# Reading a Nanobody Interface on a DUF1883 Protein

The nanobody covers a patch of strands and loops, bordered by a helix, on a DUF1883 domain-containing protein from Pseudomonadota. This surface offers exposed backbone, aromatic rings and charged side chains.

Target sequence: MKFLHTREHLEEGDVVVVQCSHQCNVRLTTDTNFSRFKQGGRHEYFGGFYKMLPARIAAPSTGYWNITIDIGGGSATITHSINIIRNS

Starting nanobody: QVQLVESGGGLVQPGGSLRLSCAASGFNFGDTRFNWVRQPPGKGLEWVSGIGGDGDFAVYADSVEGRFTIIRDNDKKMVYLQMTSLKTEDTAVYYCAKDPIGDNRFWGDEYDHEGQGTQVTVSS

Every structure and outcome in this ranked series is computed rather than measured. Numbering runs sequentially along each chain, without an antibody scheme, and mutations always belong to the binder. Each trial builds on the best design so far and is compared with it.

## Trial 1: D31Y

Problem: What is your verdict on D31Y: a help, a hindrance, or neither?

Solution: A predicted hindrance. Binder D31 forms a salt bridge with target K51, whereas the tyrosine variant has no reliable placement. Replacing a complementary charge with a bulky ring may be the cost.

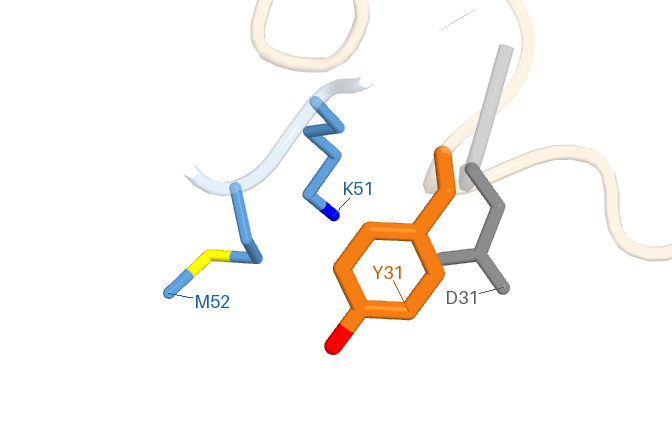
D31Y overlaid on the earlier pose, with the old side chain gray, the new one orange, and target K51 and M52 blue. Each close-up shows one of several predicted models, with close polar atoms joined by dashes; the text follows the consensus of the predictions, so the two can differ.

## Trial 2: I101L

Problem: What happens to affinity when I101L is introduced?

Solution: Predicted affinity falls. Binder I101 only grazes target G47 and F49, yet with leucine the binding arrangement becomes uncertain. Such light contacts do not explain the decline.

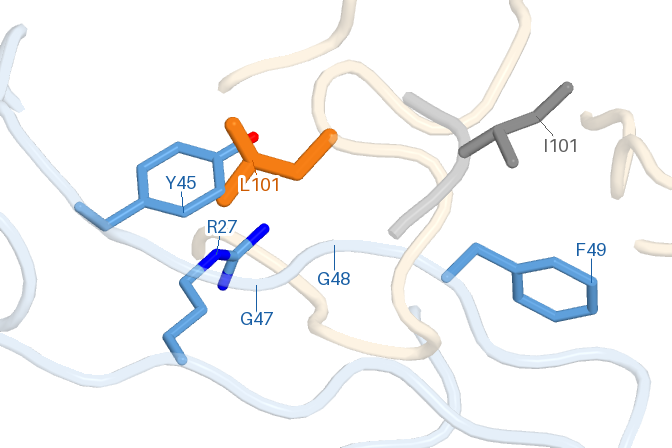
I101L overlaid on the earlier pose, near target G47, G48 and F49.

## Trial 3: P100L

Problem: Does P100L raise, lower, or preserve binding?

Solution: It lowers predicted binding. Binder P100 makes a backbone hydrogen bond with target F49, and the leucine variant cannot be placed confidently. Proline's ring may help shape the loop for this pairing.

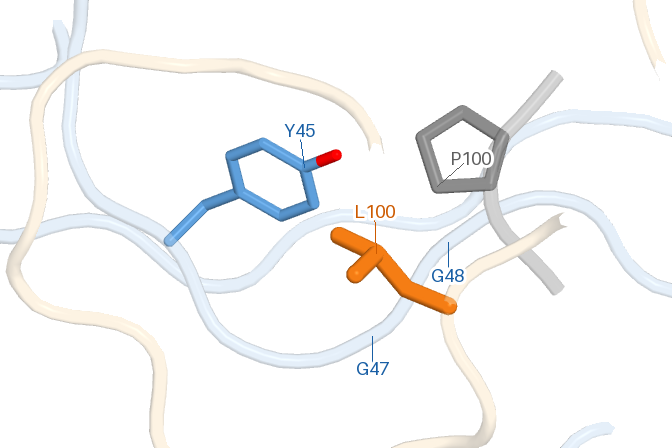
P100L beside target Y45, G47 and G48.

## Trial 4: N104G

Problem: How would N104G change the interaction?

Solution: It is predicted to strengthen it, and N104G is carried forward. Both residues bond backbone to backbone with target G47, so the contacts alone give no reason. Glycine may let the loop turn with less strain.

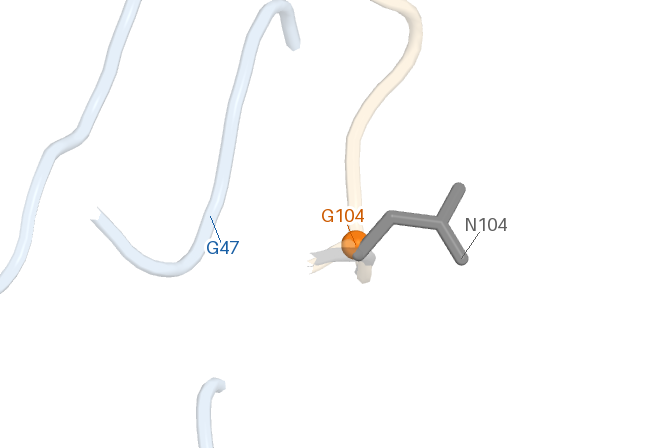
N104G beside target G47.

## Trial 5: I101V and E110R

Problem: If we introduce I101V and E110R, should we expect improvement?

Solution: Yes, improvement is expected, and both are kept. Binder V101 brushes target G47 and F49 as isoleucine does, while R110 keeps the packing against target M1 and adds target F37.

Elsewhere, binder D56 gains packing with target Q23, binder Y111 meets target M1, and binder D109 bonds to the backbone of target R42. Neither mutation can take the credit alone.

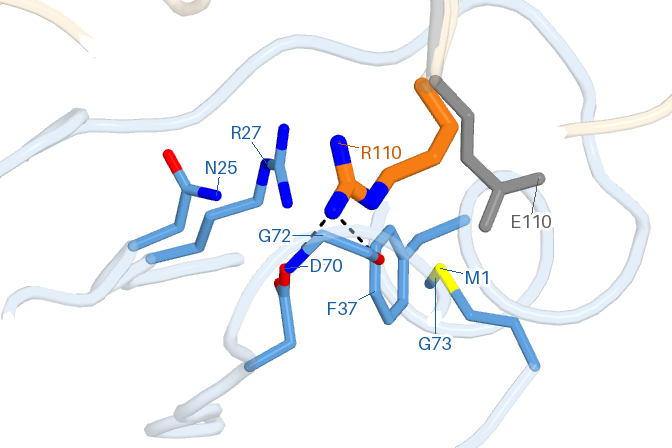
E110R with target residues including M1, R27 and F37.

## Trial 6: R110V

Problem: Is R110V a help, a hindrance, or neither?

Solution: Neither, really, in the prediction, so R110 stays. Valine rests against target M1 and F37 just as arginine does, suggesting that nonpolar contact matters more here than positive charge.

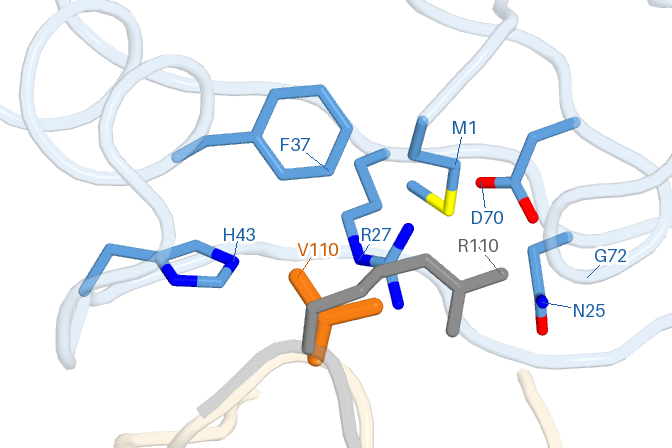
R110V with target residues including M1, F37 and H43.

## Trial 7: D54L and D112Y

Problem: What happens to affinity with D54L and D112Y?

Solution: Predicted affinity falls sharply. Binder D54 forms a salt bridge with target K51, as binder D112 does with target R42. With both acids replaced, no dependable complex emerges. Lost charge pairing is a plausible cause, though each mutation's share is unknown.

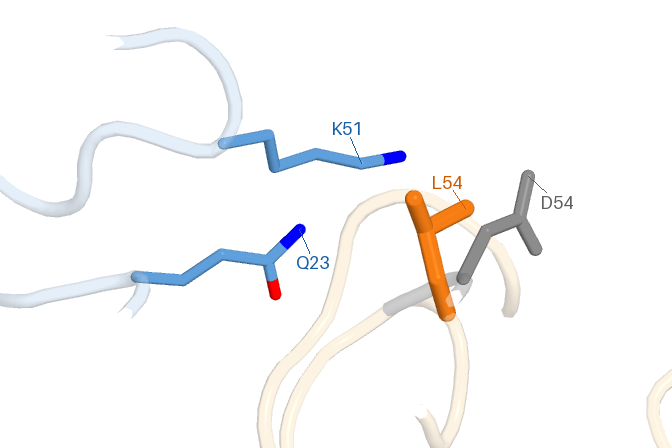
D54L beside target Q23 and K51.

## Trial 8: R33Q and R110D

Problem: Do R33Q and R110D together raise, lower, or preserve binding?

Solution: They greatly lower predicted binding. Binder R33 lies against target F49 and I71, and binder R110 against target M1 and F37; the variant's placement is uncertain. The shorter polar side chains may fail to reach these hydrophobic surfaces, but either mutation could dominate.

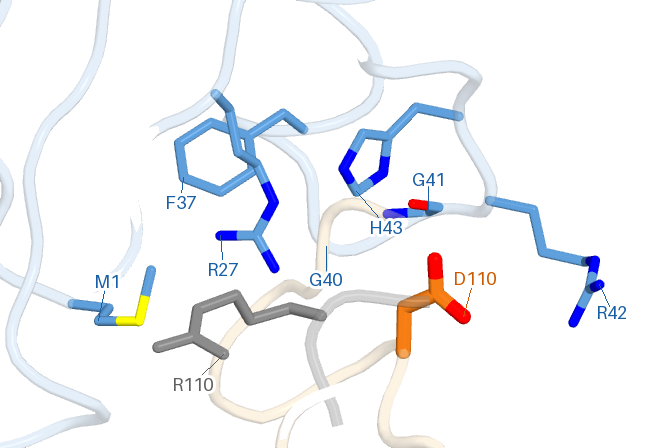
R110D overlaid on the earlier pose, near target M1, F37 and R42.

## Trial 9: G108S

Problem: How would G108S change the interaction?

Solution: It is predicted to weaken it greatly. Serine retains glycine's backbone pairing with target H43 and even packs against that residue. However, binder D56 and D103 lose their packing with target Q23 and Y50, respectively, and binder D109 loses its bond to the backbone of target R42. Even a small side chain here may displace the surrounding loop.

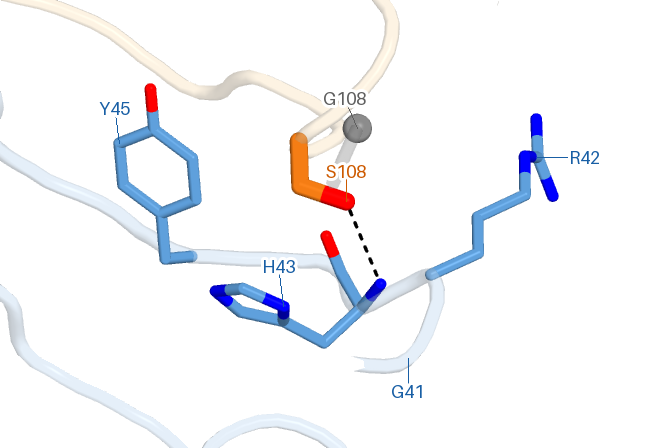
G108S beside target G41, R42, H43 and Y45.

## Trial 10: W107G

Problem: Should we expect W107G to improve the binder?

Solution: No, expect a large decline. Binder W107 spreads across target R42, H43 and E44, and its backbone bonds to that arginine. Glycine leaves no convincing bound arrangement, probably because the broad indole surface is gone and the loop is looser.

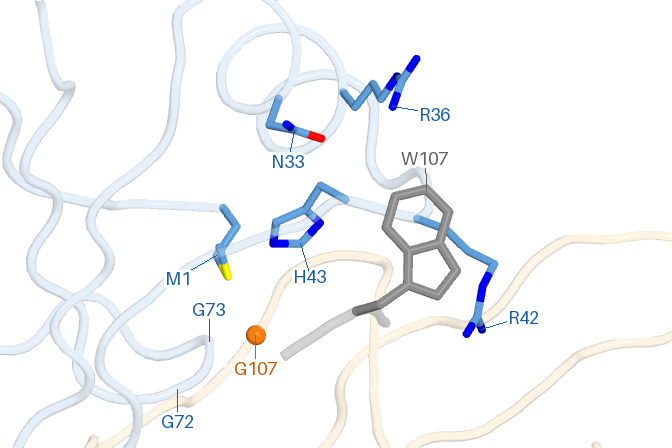
W107G overlaid on the earlier pose, with target residues including R36, R42 and H43.

## Trial 11: G53R

Problem: Would you call G53R a help, a hindrance, or neither?

Solution: A major hindrance, by prediction. The backbone of binder G53 bonds to target Q23, while the arginine variant cannot be positioned reliably. A long, positive side chain may be crowded here or repelled by target K51.

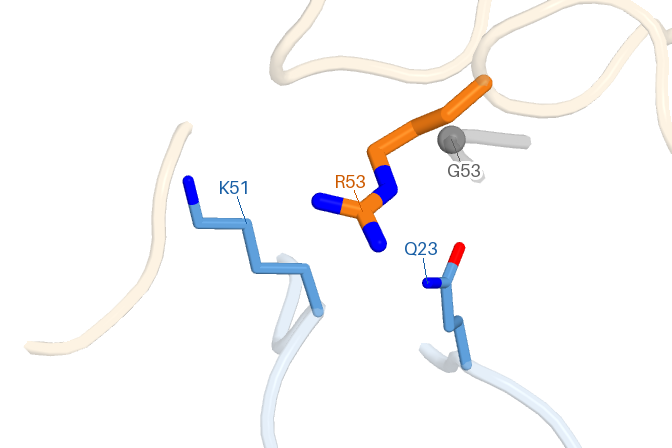
G53R beside target Q23 and K51.

## Trial 12: P100G

Problem: What happens to affinity when P100G is introduced?

Solution: Computed affinity falls. The backbone bond with target F49 survives, but binder D103 no longer packs against target Y50. The bond evidently does not require proline; glycine may instead make the loop too flexible.

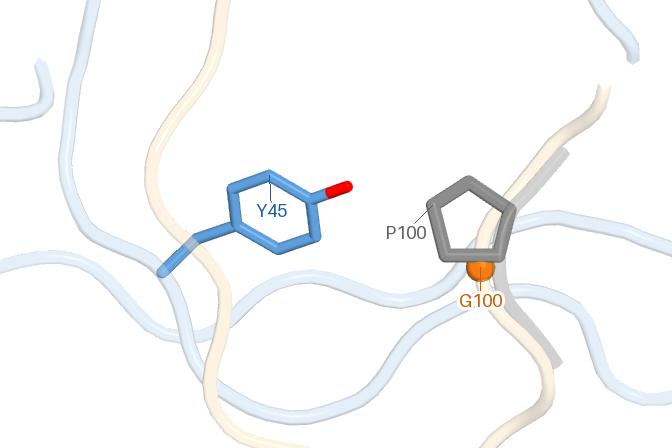
P100G beside target Y45.

## Trial 13: G53P

Problem: Does G53P raise, lower, or preserve binding?

Solution: It raises predicted binding and joins the best design so far. Proline trades glycine's hydrogen bond to target Q23 for packing against target Q23, F49 and K51. Its compact, uncharged ring seems to fit where arginine does not.

The gain comes despite losses elsewhere: binder R33's packing with target I71, binder D56's with target Q23, and binder D54's salt bridge to target K51.

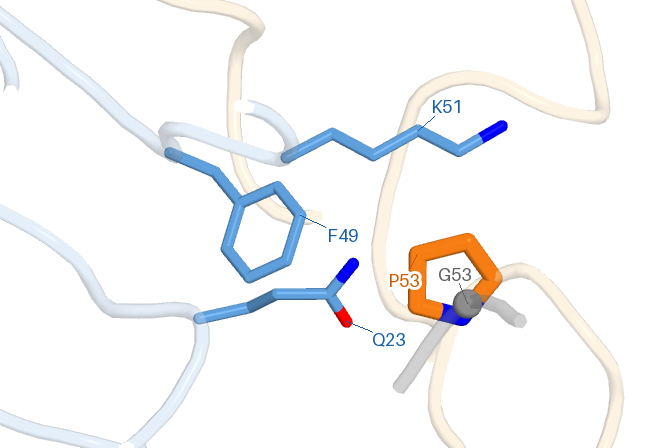
G53P beside target Q23, F49 and K51.

## Trial 14: G30D, F106H and G108Y

Problem: How would G30D, F106H and G108Y together change the interaction?

Solution: They would greatly weaken the modelled interaction. Binder G30's backbone bond to target K51 gives way to a glancing contact. Binder F106 and G108 pair with the backbones of target Y45 and H43, and their replacements lose that pairing. Instead, the histidine leans on target E44 and F46, and the tyrosine on target R42 and E44.

Binder D103 also loses its packing with target Y50, although binder D31 gains a salt bridge to target K51. The loop appears to slip along the target's strand, but no single mutation can be blamed.

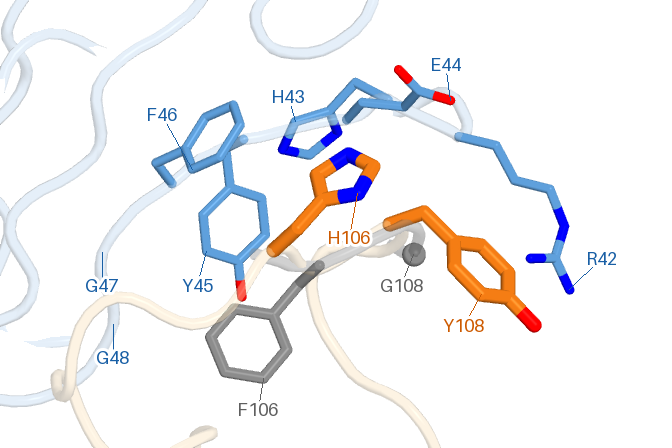
F106H and G108Y along target R42 through G48.

## Trial 15: W107G, G108D and D109G

Problem: If we introduce W107G, G108D and D109G, should we expect improvement?

Solution: No, expect a steep decline. Beforehand, binder W107 covers target R42 through E44, binder G108 pairs with target H43, and binder D109 skims the surface. The variant has no trustworthy placement. W107G alone is already very damaging, so the others' contributions remain unclear.

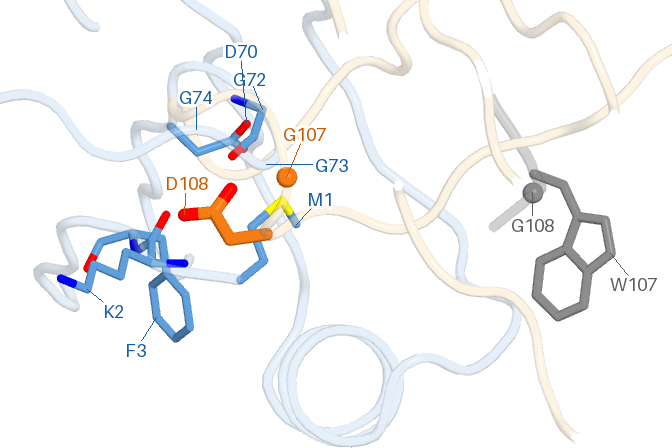
W107G and G108D overlaid on the earlier pose, with target residues including M1, D70 and G73.

## Trial 16: G30D

Problem: What is your verdict on G30D alone: a help, a hindrance, or neither?

Solution: A predicted hindrance. Aspartate loses glycine's backbone bond to target K51 and scarcely meets that lysine. Binder D31 gains a salt bridge to it, and binder W47 gains contact with target G72, but these do not compensate. Glycine may permit a backbone shape that aspartate disfavors.

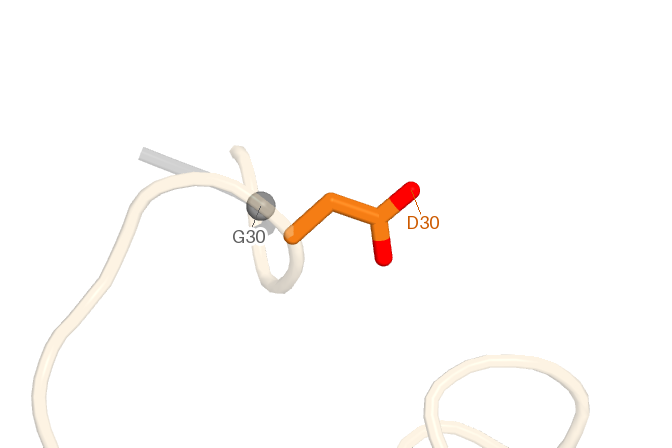
G30D, with no target residue close enough to be drawn.

## Trial 17: G52D, P100E and R110E

Problem: What happens to affinity with G52D, P100E and R110E?

Solution: Predicted affinity rises, and all three are kept. Binder D52 lightly touches target Q23, where glycine has no steady contact. Binder E100 preserves the backbone bond with target F49, binder E110 still meets target M1, and binder R33 regains packing against target I71.

Added negative charge may suit the site's basic residues, but the contacts explain little and no mutation is isolated.

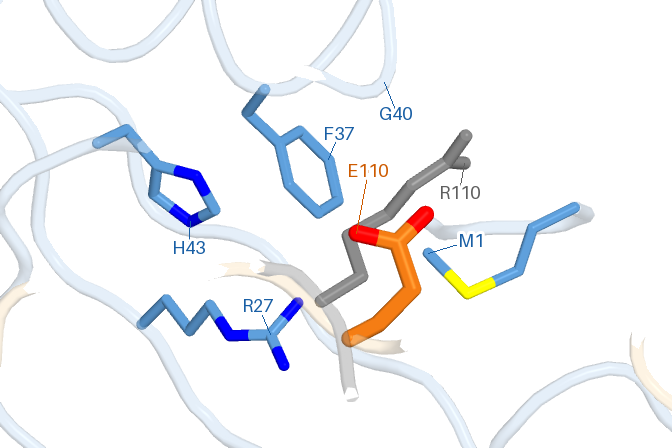
R110E with target residues including M1, R27 and F37.

## What this target wants from a binder

The best design overall comes from trial 17 and is predicted to be far better than the start. It carries G52D, G53P, P100E, I101V and N104G, with position 110 back at glutamate.

Final sequence: QVQLVESGGGLVQPGGSLRLSCAASGFNFGDTRFNWVRQPPGKGLEWVSGIDPDGDFAVYADSVEGRFTIIRDNDKKMVYLQMTSLKTEDTAVYYCAKDEVGDGRFWGDEYDHEGQGTQVTVSS

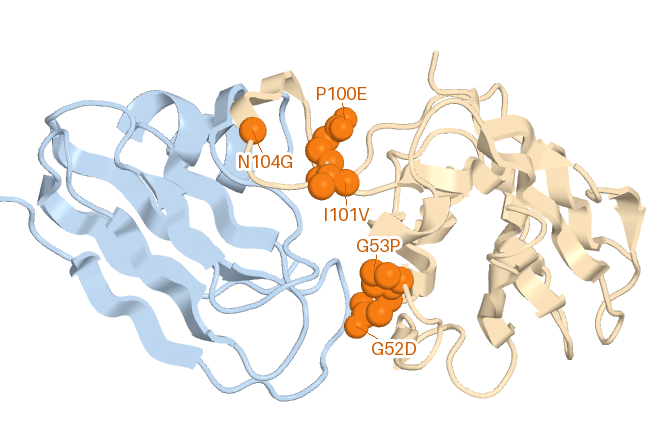
The whole final complex, with the target pale blue, the binder pale orange, and side chains that differ from the start as orange spheres.

The predictions favor a binder loop whose positions 100, 102, 104, 106 and 108 pair with the target's backbone at F49, G47, Y45 and H43. Within that loop they prefer glycine at 104 and 108 and a broad aromatic at 107. Binder F106 covers target Y45, though it is never varied alone.

Outside the loop, they favor glycine at binder position 30 and compact proline at 53. The best design also retains R33 against target F49 and I71, and acidic D112 opposite target R42. Binder position 110 tolerates arginine, valine or glutamate against target M1, while binder D52, E100 and V101 have support only in combinations.

The predictions argue against tyrosine at binder position 31, arginine at 53, leucine or glycine at 100, leucine at 101, glycine at 107, and even a side chain as small as serine's at 108.